# Binding a strand and a helix on acylphosphatase

How does a small protein grip a surface that is part bare backbone, part charge and part grease? This site on bacterial acylphosphatase sets the edge of a β-sheet beside a helix, and any polar group that a binder buries there needs a partner to replace the water it loses. Every structure and outcome here is computed, and none comes from a measurement.

The target: MQRVKLTVHGRVQGVGYRYHTQQQAQQLGLVGYVQNQSDGTVEIVAEGDAAAIQQLLSWTQQGPPAARVERVESEALAAGQPFSAFEISK

The starting minibinder, 88 residues long: MIRQTIRTPEERERLARAVARSKRRYRRLGLLAAAEMVFYQLYLLLNEVPGVEPTLVVSPSNPAFSAEDIELLAEILRDMGVEFEDEQ

The binder's second strand pairs with the target's edge from E70 to S74, while its second helix and the following loop lie against the target helix bearing Q54, L57 and Q61. Each step is made on the running best, initially this design, and compared with it.

## Step 1: V52→L/N62→D

Is the binder predicted to bind better with V52→L/N62→D?

Result: No, far worse. Binder loop residue V52 nestles against target Q61, V69 and R71, while N62, in another loop, hydrogen-bonds to target E75 and the A76 backbone. The variant cannot be placed reliably. Crowding by leucine or repulsion between aspartate and E75 could be responsible.

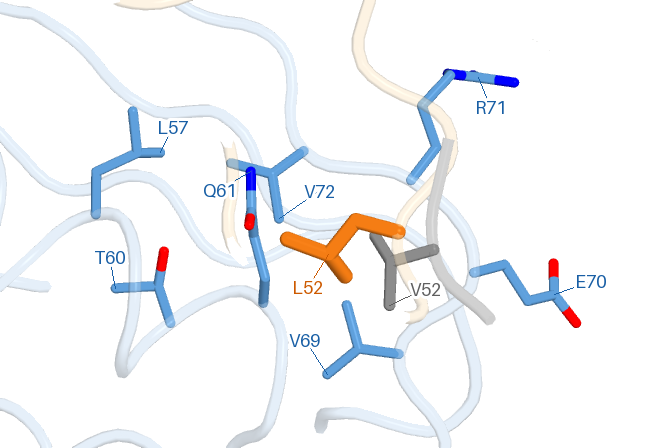
V52→L, overlaid on the earlier pose near target Q61, V69 and R71, with the old side chain gray, the new one orange and target residues blue. Here and below, any dashes link polar atoms that lie close in one sampled model; the text goes by what most predictions agree on, which may be fewer bonds.

## Step 2: V58→Q

Does predicted binding rise after V58→Q?

Result: No, it falls steeply. V58, on the binder's second strand, only grazes target E75, so contacts do not explain why the variant's placement becomes uncertain. Perhaps valine's preference for strands helps shape the binder.

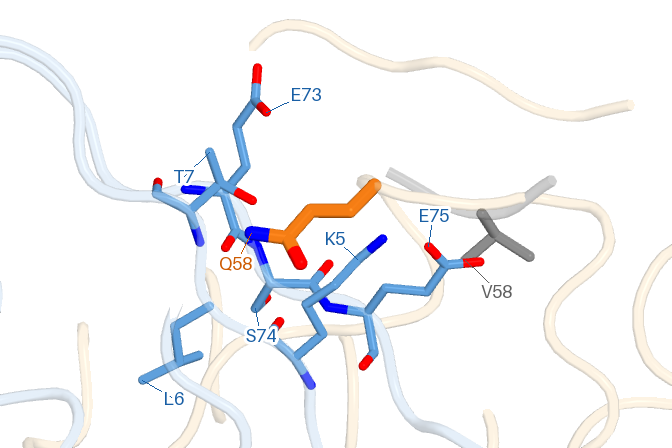
V58→Q, overlaid on the earlier pose near target E73, S74 and E75.

## Step 3: P54→S

Can the P54→S variant be expected to out-bind the running best?

Result: Yes, by a wide margin, and the swap is carried forward. Either residue at this second-strand position merely brushes target Q61 and V72. Next door, however, binder E53 gains packing against target R71 and a backbone hydrogen bond with V72, although binder V49 loses contacts with the target helix. Removing proline's rigid ring probably lets the strands pair more fully.

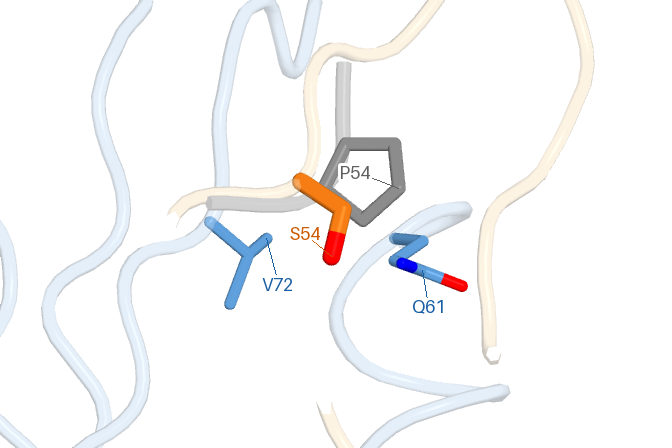
P54→S beside target Q61 and V72.

## Step 4: E53→D

Which prediction fits E53→D: better, worse or a tie?

Result: Worse, by far. Binder strand residue E53 pairs with the backbone of target E70 and V72, and its side chain lies along R71, forming a salt bridge. Aspartate keeps the charge, yet no dependable complex emerges. Being one carbon shorter and less suited to strands may count against it.

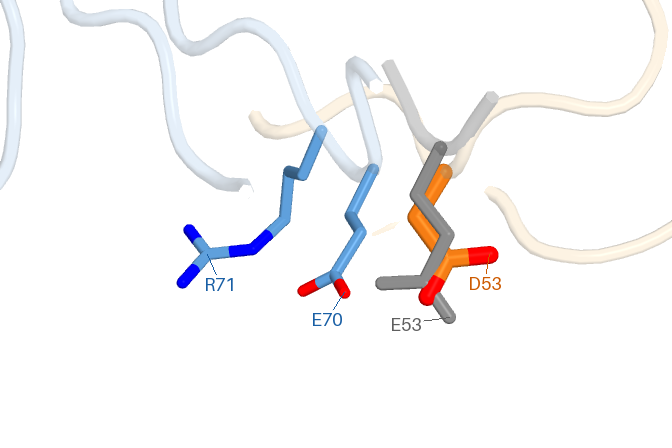
E53→D, overlaid on the earlier pose near target E70 and R71.

## Step 5: Q41→M

Does the binder hold the target better in the model with Q41→M?

Result: No, much worse. From the binder's second helix, Q41 hydrogen-bonds to target S74 and to the backbone of S74 and A76. Methionine is similar in size but lacks the amide that makes those bonds, which probably explains why its docking is uncertain.

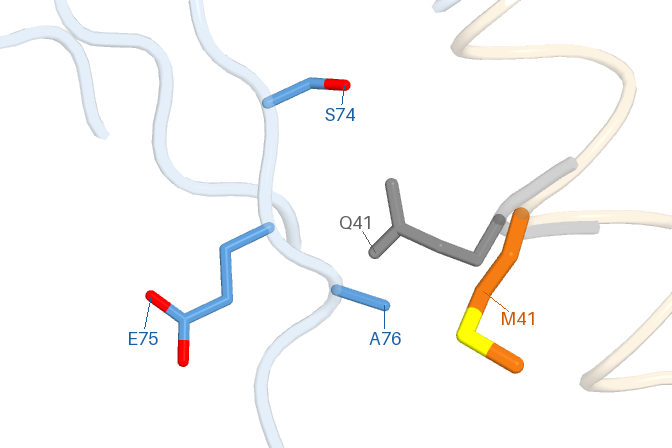
Q41→M beside target S74, E75 and A76.

## Step 6: S54→M

Does computed binding rise after S54→M?

Result: No, it drops sharply. Binder S54 has only glancing contact with target Q61 and V72, and methionine yields no trustworthy arrangement. Taken with proline, this suggests that the position suits a small residue that leaves the strand free to pair.

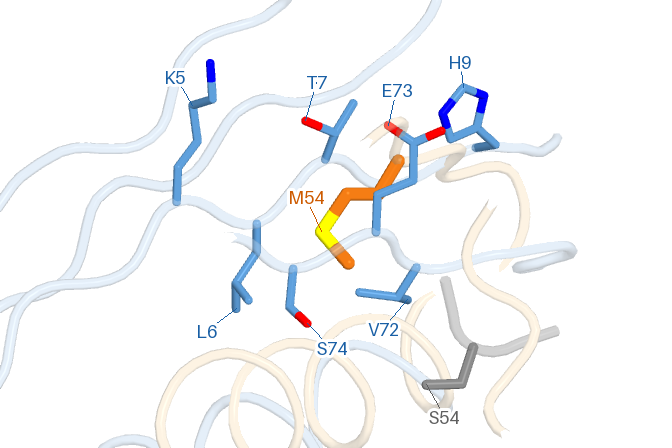
S54→M, overlaid on the earlier pose near target V72, E73 and S74.

## Step 7: V52→A/S59→D

Can V52→A/S59→D out-bind the running best in the prediction?

Result: No, it falls far short. Binder A52 still meets target Q61 and V69 but no longer reaches R71. Binder loop residue D59 keeps its backbone bond to target E75, loses serine's side-chain bond, and puts an acid near an acid. Binder L44 also slips off target S74. Either swap could carry the cost.

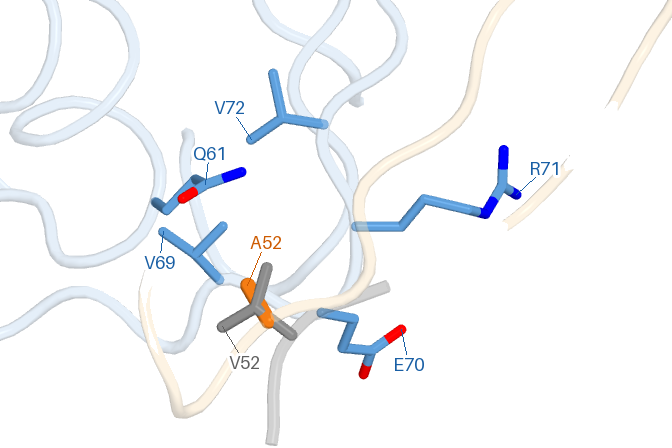
V52→A beside target Q61, V69 and R71.

## Step 8: L44→D

Is L44→D predicted to be better, worse or a tie?

Result: Much worse. L44, on the binder's second helix, rests against target L57 and S74, between helix and sheet. The variant finds no convincing fit, probably because burying a charge beside leucine is costly.

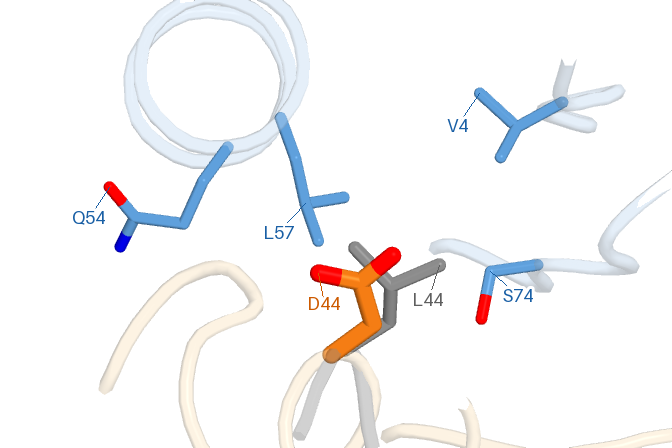
L44→D, overlaid on the earlier pose near target V4, Q54, L57 and S74.

## Step 9: Y40→I/T55→E

Should we expect better binding with Y40→I/T55→E?

Result: No, far worse, and the modelled complex is unreliable. Binder helix residue Y40 covers target Q2, A50 and A76. Binder strand residue T55 pairs with the backbone of target V72 and S74 and leans on R71 and E73. Isoleucine may cover too little, or glutamate may repel E73; the effects cannot be separated here.

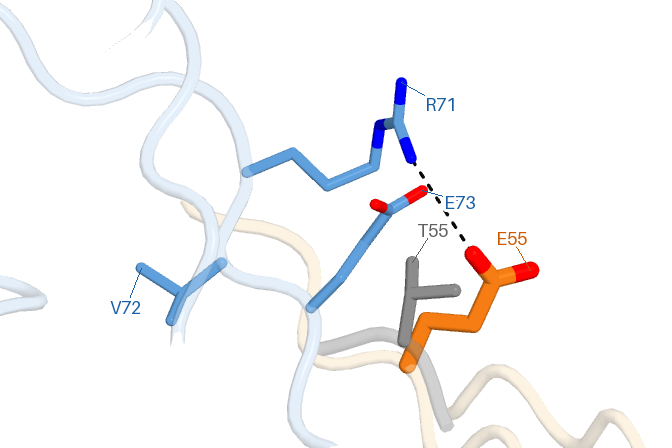
T55→E beside target R71, V72 and E73.

## Step 10: L44→Y

Does modelled binding rise after L44→Y?

Result: No, it falls a long way. Tyrosine keeps target L57 and reaches V4, I53 and Q54, but leaves S74. Despite new contacts from binder N47 and S54, binder Q41 loses its bonds to target S74 and its packing against E75. The larger ring seems to push the binder's helix off the target strand.

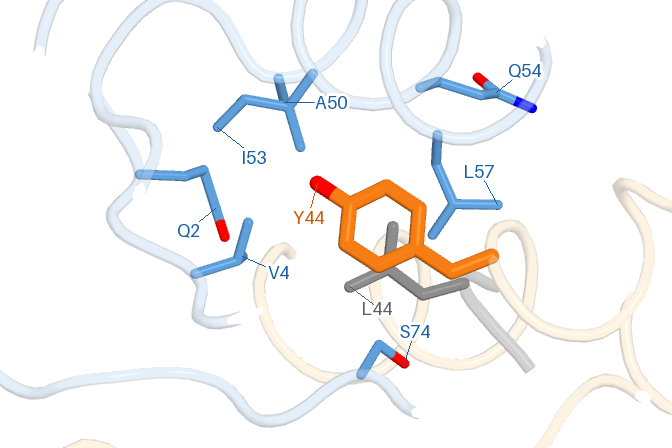
L44→Y among target V4, I53, Q54, L57 and S74.

## Step 11: V52→Q

Can V52→Q beat the running best in predicted binding?

Result: No, it falls well short, with no credible placement. Changed alone this time, binder position 52 appears to need a compact, nonpolar side chain against target Q61, V69 and R71. Glutamine is both longer and polar.

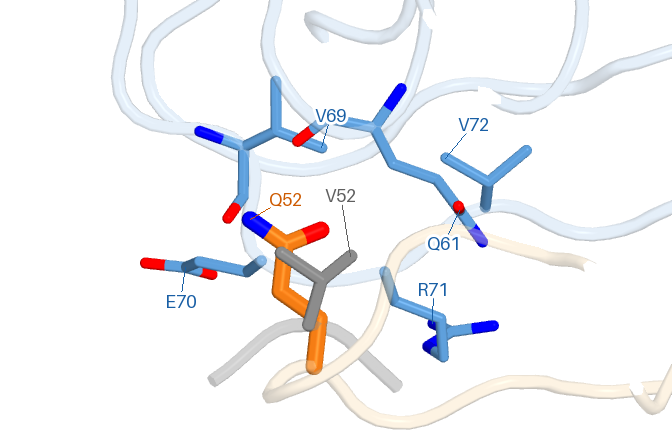
V52→Q, overlaid on the earlier pose near target Q61, V69 and R71.

## Step 12: G51→S

How would you tag the prediction for G51→S: better, worse or a tie?

Result: Far worse, with the binding geometry left in doubt. Binder G51 hardly meets target V69 and E70, so contacts offer no explanation. Glycine may allow a bend in this loop that serine resists.

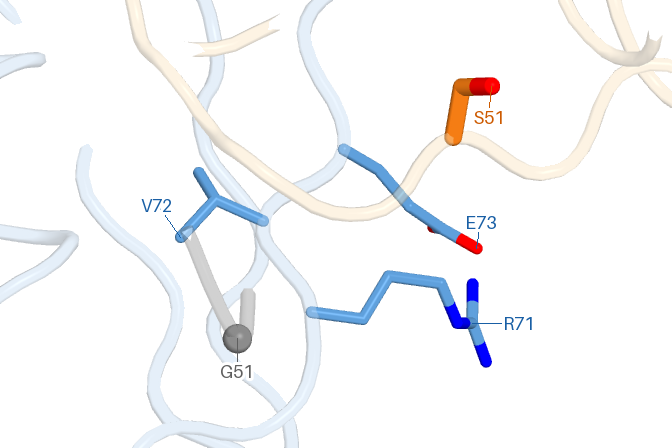
G51→S, overlaid on the earlier pose near target R71, V72 and E73.

## Step 13: E53→R

Is the binder computed to bind better with E53→R?

Result: No, worse. Arginine preserves the backbone pairing and the packing against target R71, but the salt bridge gives way to neighboring positive charges, the likely penalty. Elsewhere, binder L44 gains target V4, and binder N47 loses its backbone bond to target Q61. Together with aspartate, this suggests that both length and charge matter.

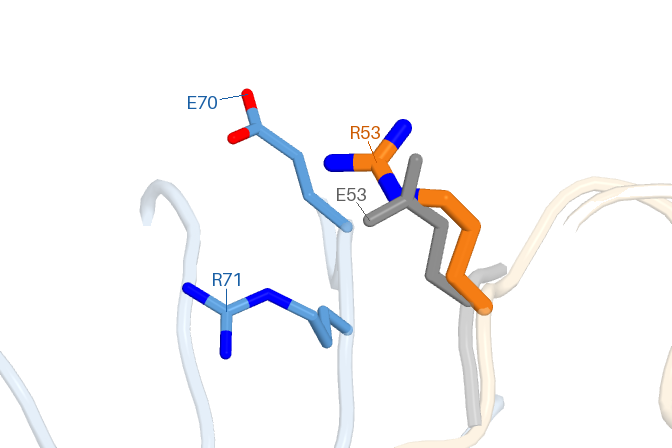
E53→R beside target E70 and R71.

## Step 14: Y43→L/S59→A

Does predicted binding rise after Y43→L/S59→A?

Result: Yes, it rises, and both swaps join the running best. On the binder's helix, leucine rests against target Q54 as tyrosine does. Binder A59 retains the backbone bond to target E75 without serine's side-chain bond, and binder N47 loses its packing against target Q54. These contacts do not explain the gain, and neither swap can be credited alone.

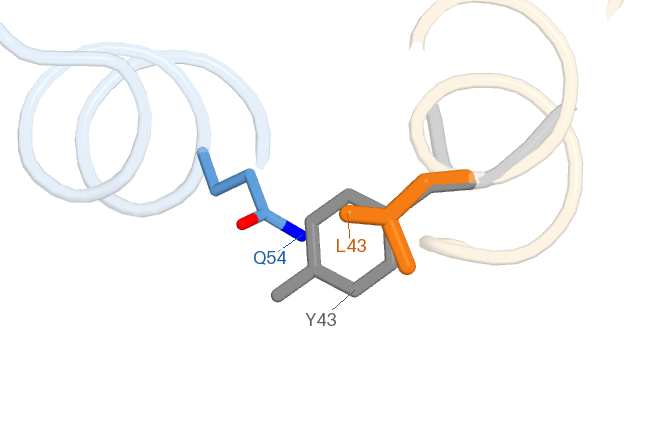
Y43→L beside target Q54.

## Step 15: Y40→I/N47→D

Can Y40→I/N47→D be expected to out-bind the running best?

Result: No, it falls far behind and has no well-defined placement. In the running best, binder Y40 covers target Q2, V4 and A50, while binder loop residue N47 hydrogen-bonds to target S58, Q61 and the Q54 backbone. Losing the ring, the amide or both could loosen the fit.

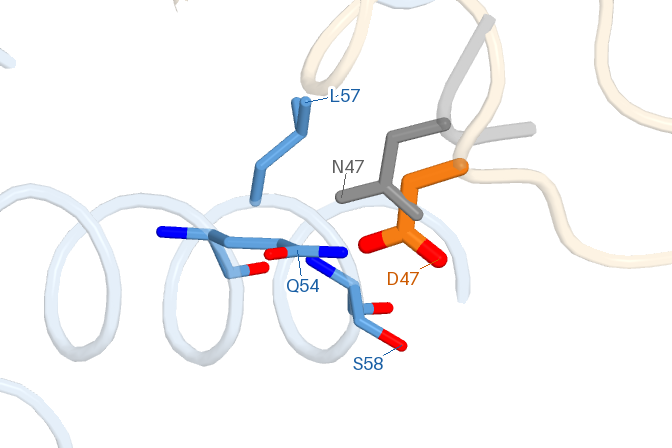
N47→D beside target Q54, L57 and S58.

## Step 16: Y40→G

Does the model make Y40→G better, worse or a tie?

Result: Worse, by a large margin. Glycine makes no lasting contact where the ring spans target Q2, V4 and A50. A few contacts form elsewhere, but binder Q41 loses its bonds to target S74, and binder L44 its packing there. Tyrosine probably helps seat the whole helix, which glycine may also destabilize.

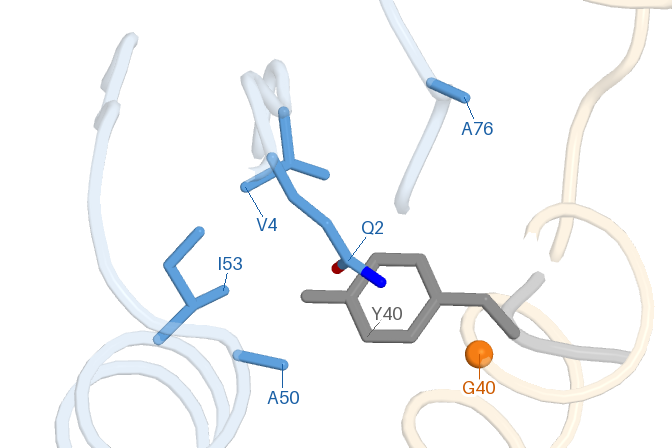
Y40→G beside target Q2, V4, A50 and A76.

## Step 17: N47→D

Is binding predicted to be better with N47→D alone?

Result: No, far worse. Aspartate keeps the contacts with target L57, S58 and Q61 but loses the hydrogen bond to the Q54 backbone. The likely reason is that asparagine can donate a hydrogen bond to a backbone carbonyl, whereas charged aspartate can only accept one.

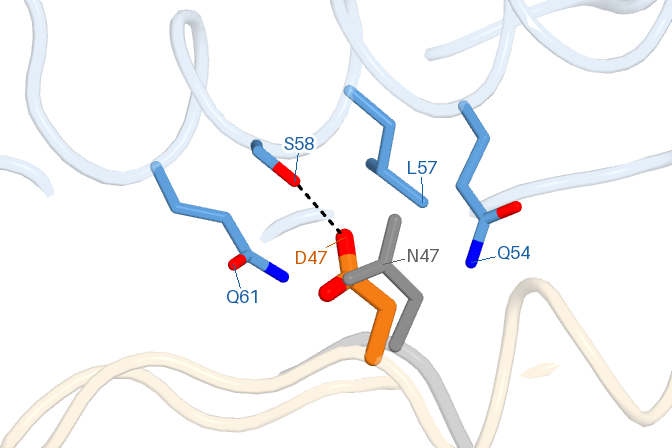
N47→D beside target Q54, L57, S58 and Q61.

## Step 18: E48→G

Does computed binding rise after E48→G?

Result: Yes, it rises, and the swap is kept. This binder loop position only skims target Q61 before and after, but its neighbor V49 regains a backbone hydrogen bond to Q61. Glycine's flexibility may let the loop settle against the target helix.

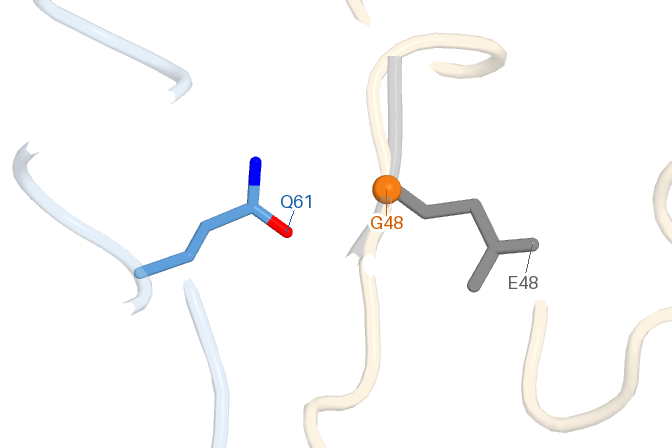
E48→G beside target Q61.

## What does this target want from a binder?

The overall best design carries Y43→L/E48→G/P54→S/S59→A and is predicted to bind far better than the start.

Its sequence: MIRQTIRTPEERERLARAVARSKRRYRRLGLLAAAEMVFYQLLLLLNGVPGVESTLVVAPSNPAFSAEDIELLAEILRDMGVEFEDEQ

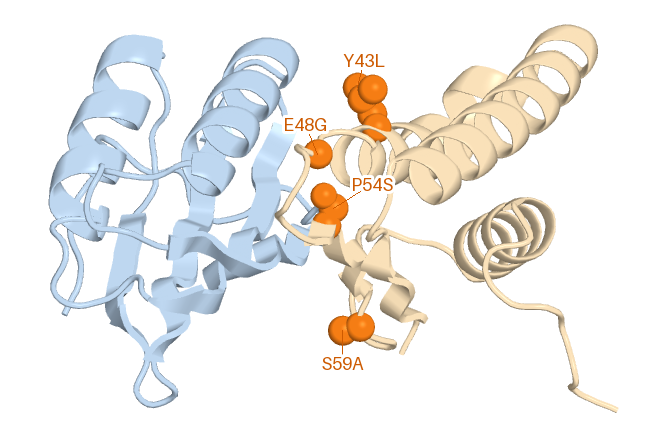
The final complex, with the target pale blue, the binder pale orange and the side chains that differ from the start as orange spheres.

The predictions favor a binder strand whose backbone, at E53, T55 and V57, pairs with target E70, V72 and S74. Glutamate suits binder position 53, offering both reach and opposite charge to target R71. Just before the strand, binder V52 supplies compact nonpolar packing.

Along the binder's helix and the following loop, they favor a broad aromatic ring at 40, a medium-sized hydrophobic side chain at 44, and amides at 41 and 47 that can hydrogen-bond to the target's backbone. Binder residues with little contact matter too, probably by setting backbone shape: glycine at 48 and 51, serine at 54 and valine at 58. Binder L43 and A59 are supported only as a pair.

In the binder, the predictions argue against acids at 44 or 47, tyrosine at 44, methionine at 41, glycine at 40, a long polar residue at 52, a shortened or positive side chain at 53, and proline or bulk at 54. A side chain that touches more of the target can still be a poor trade when its neighbors lose their hydrogen bonds.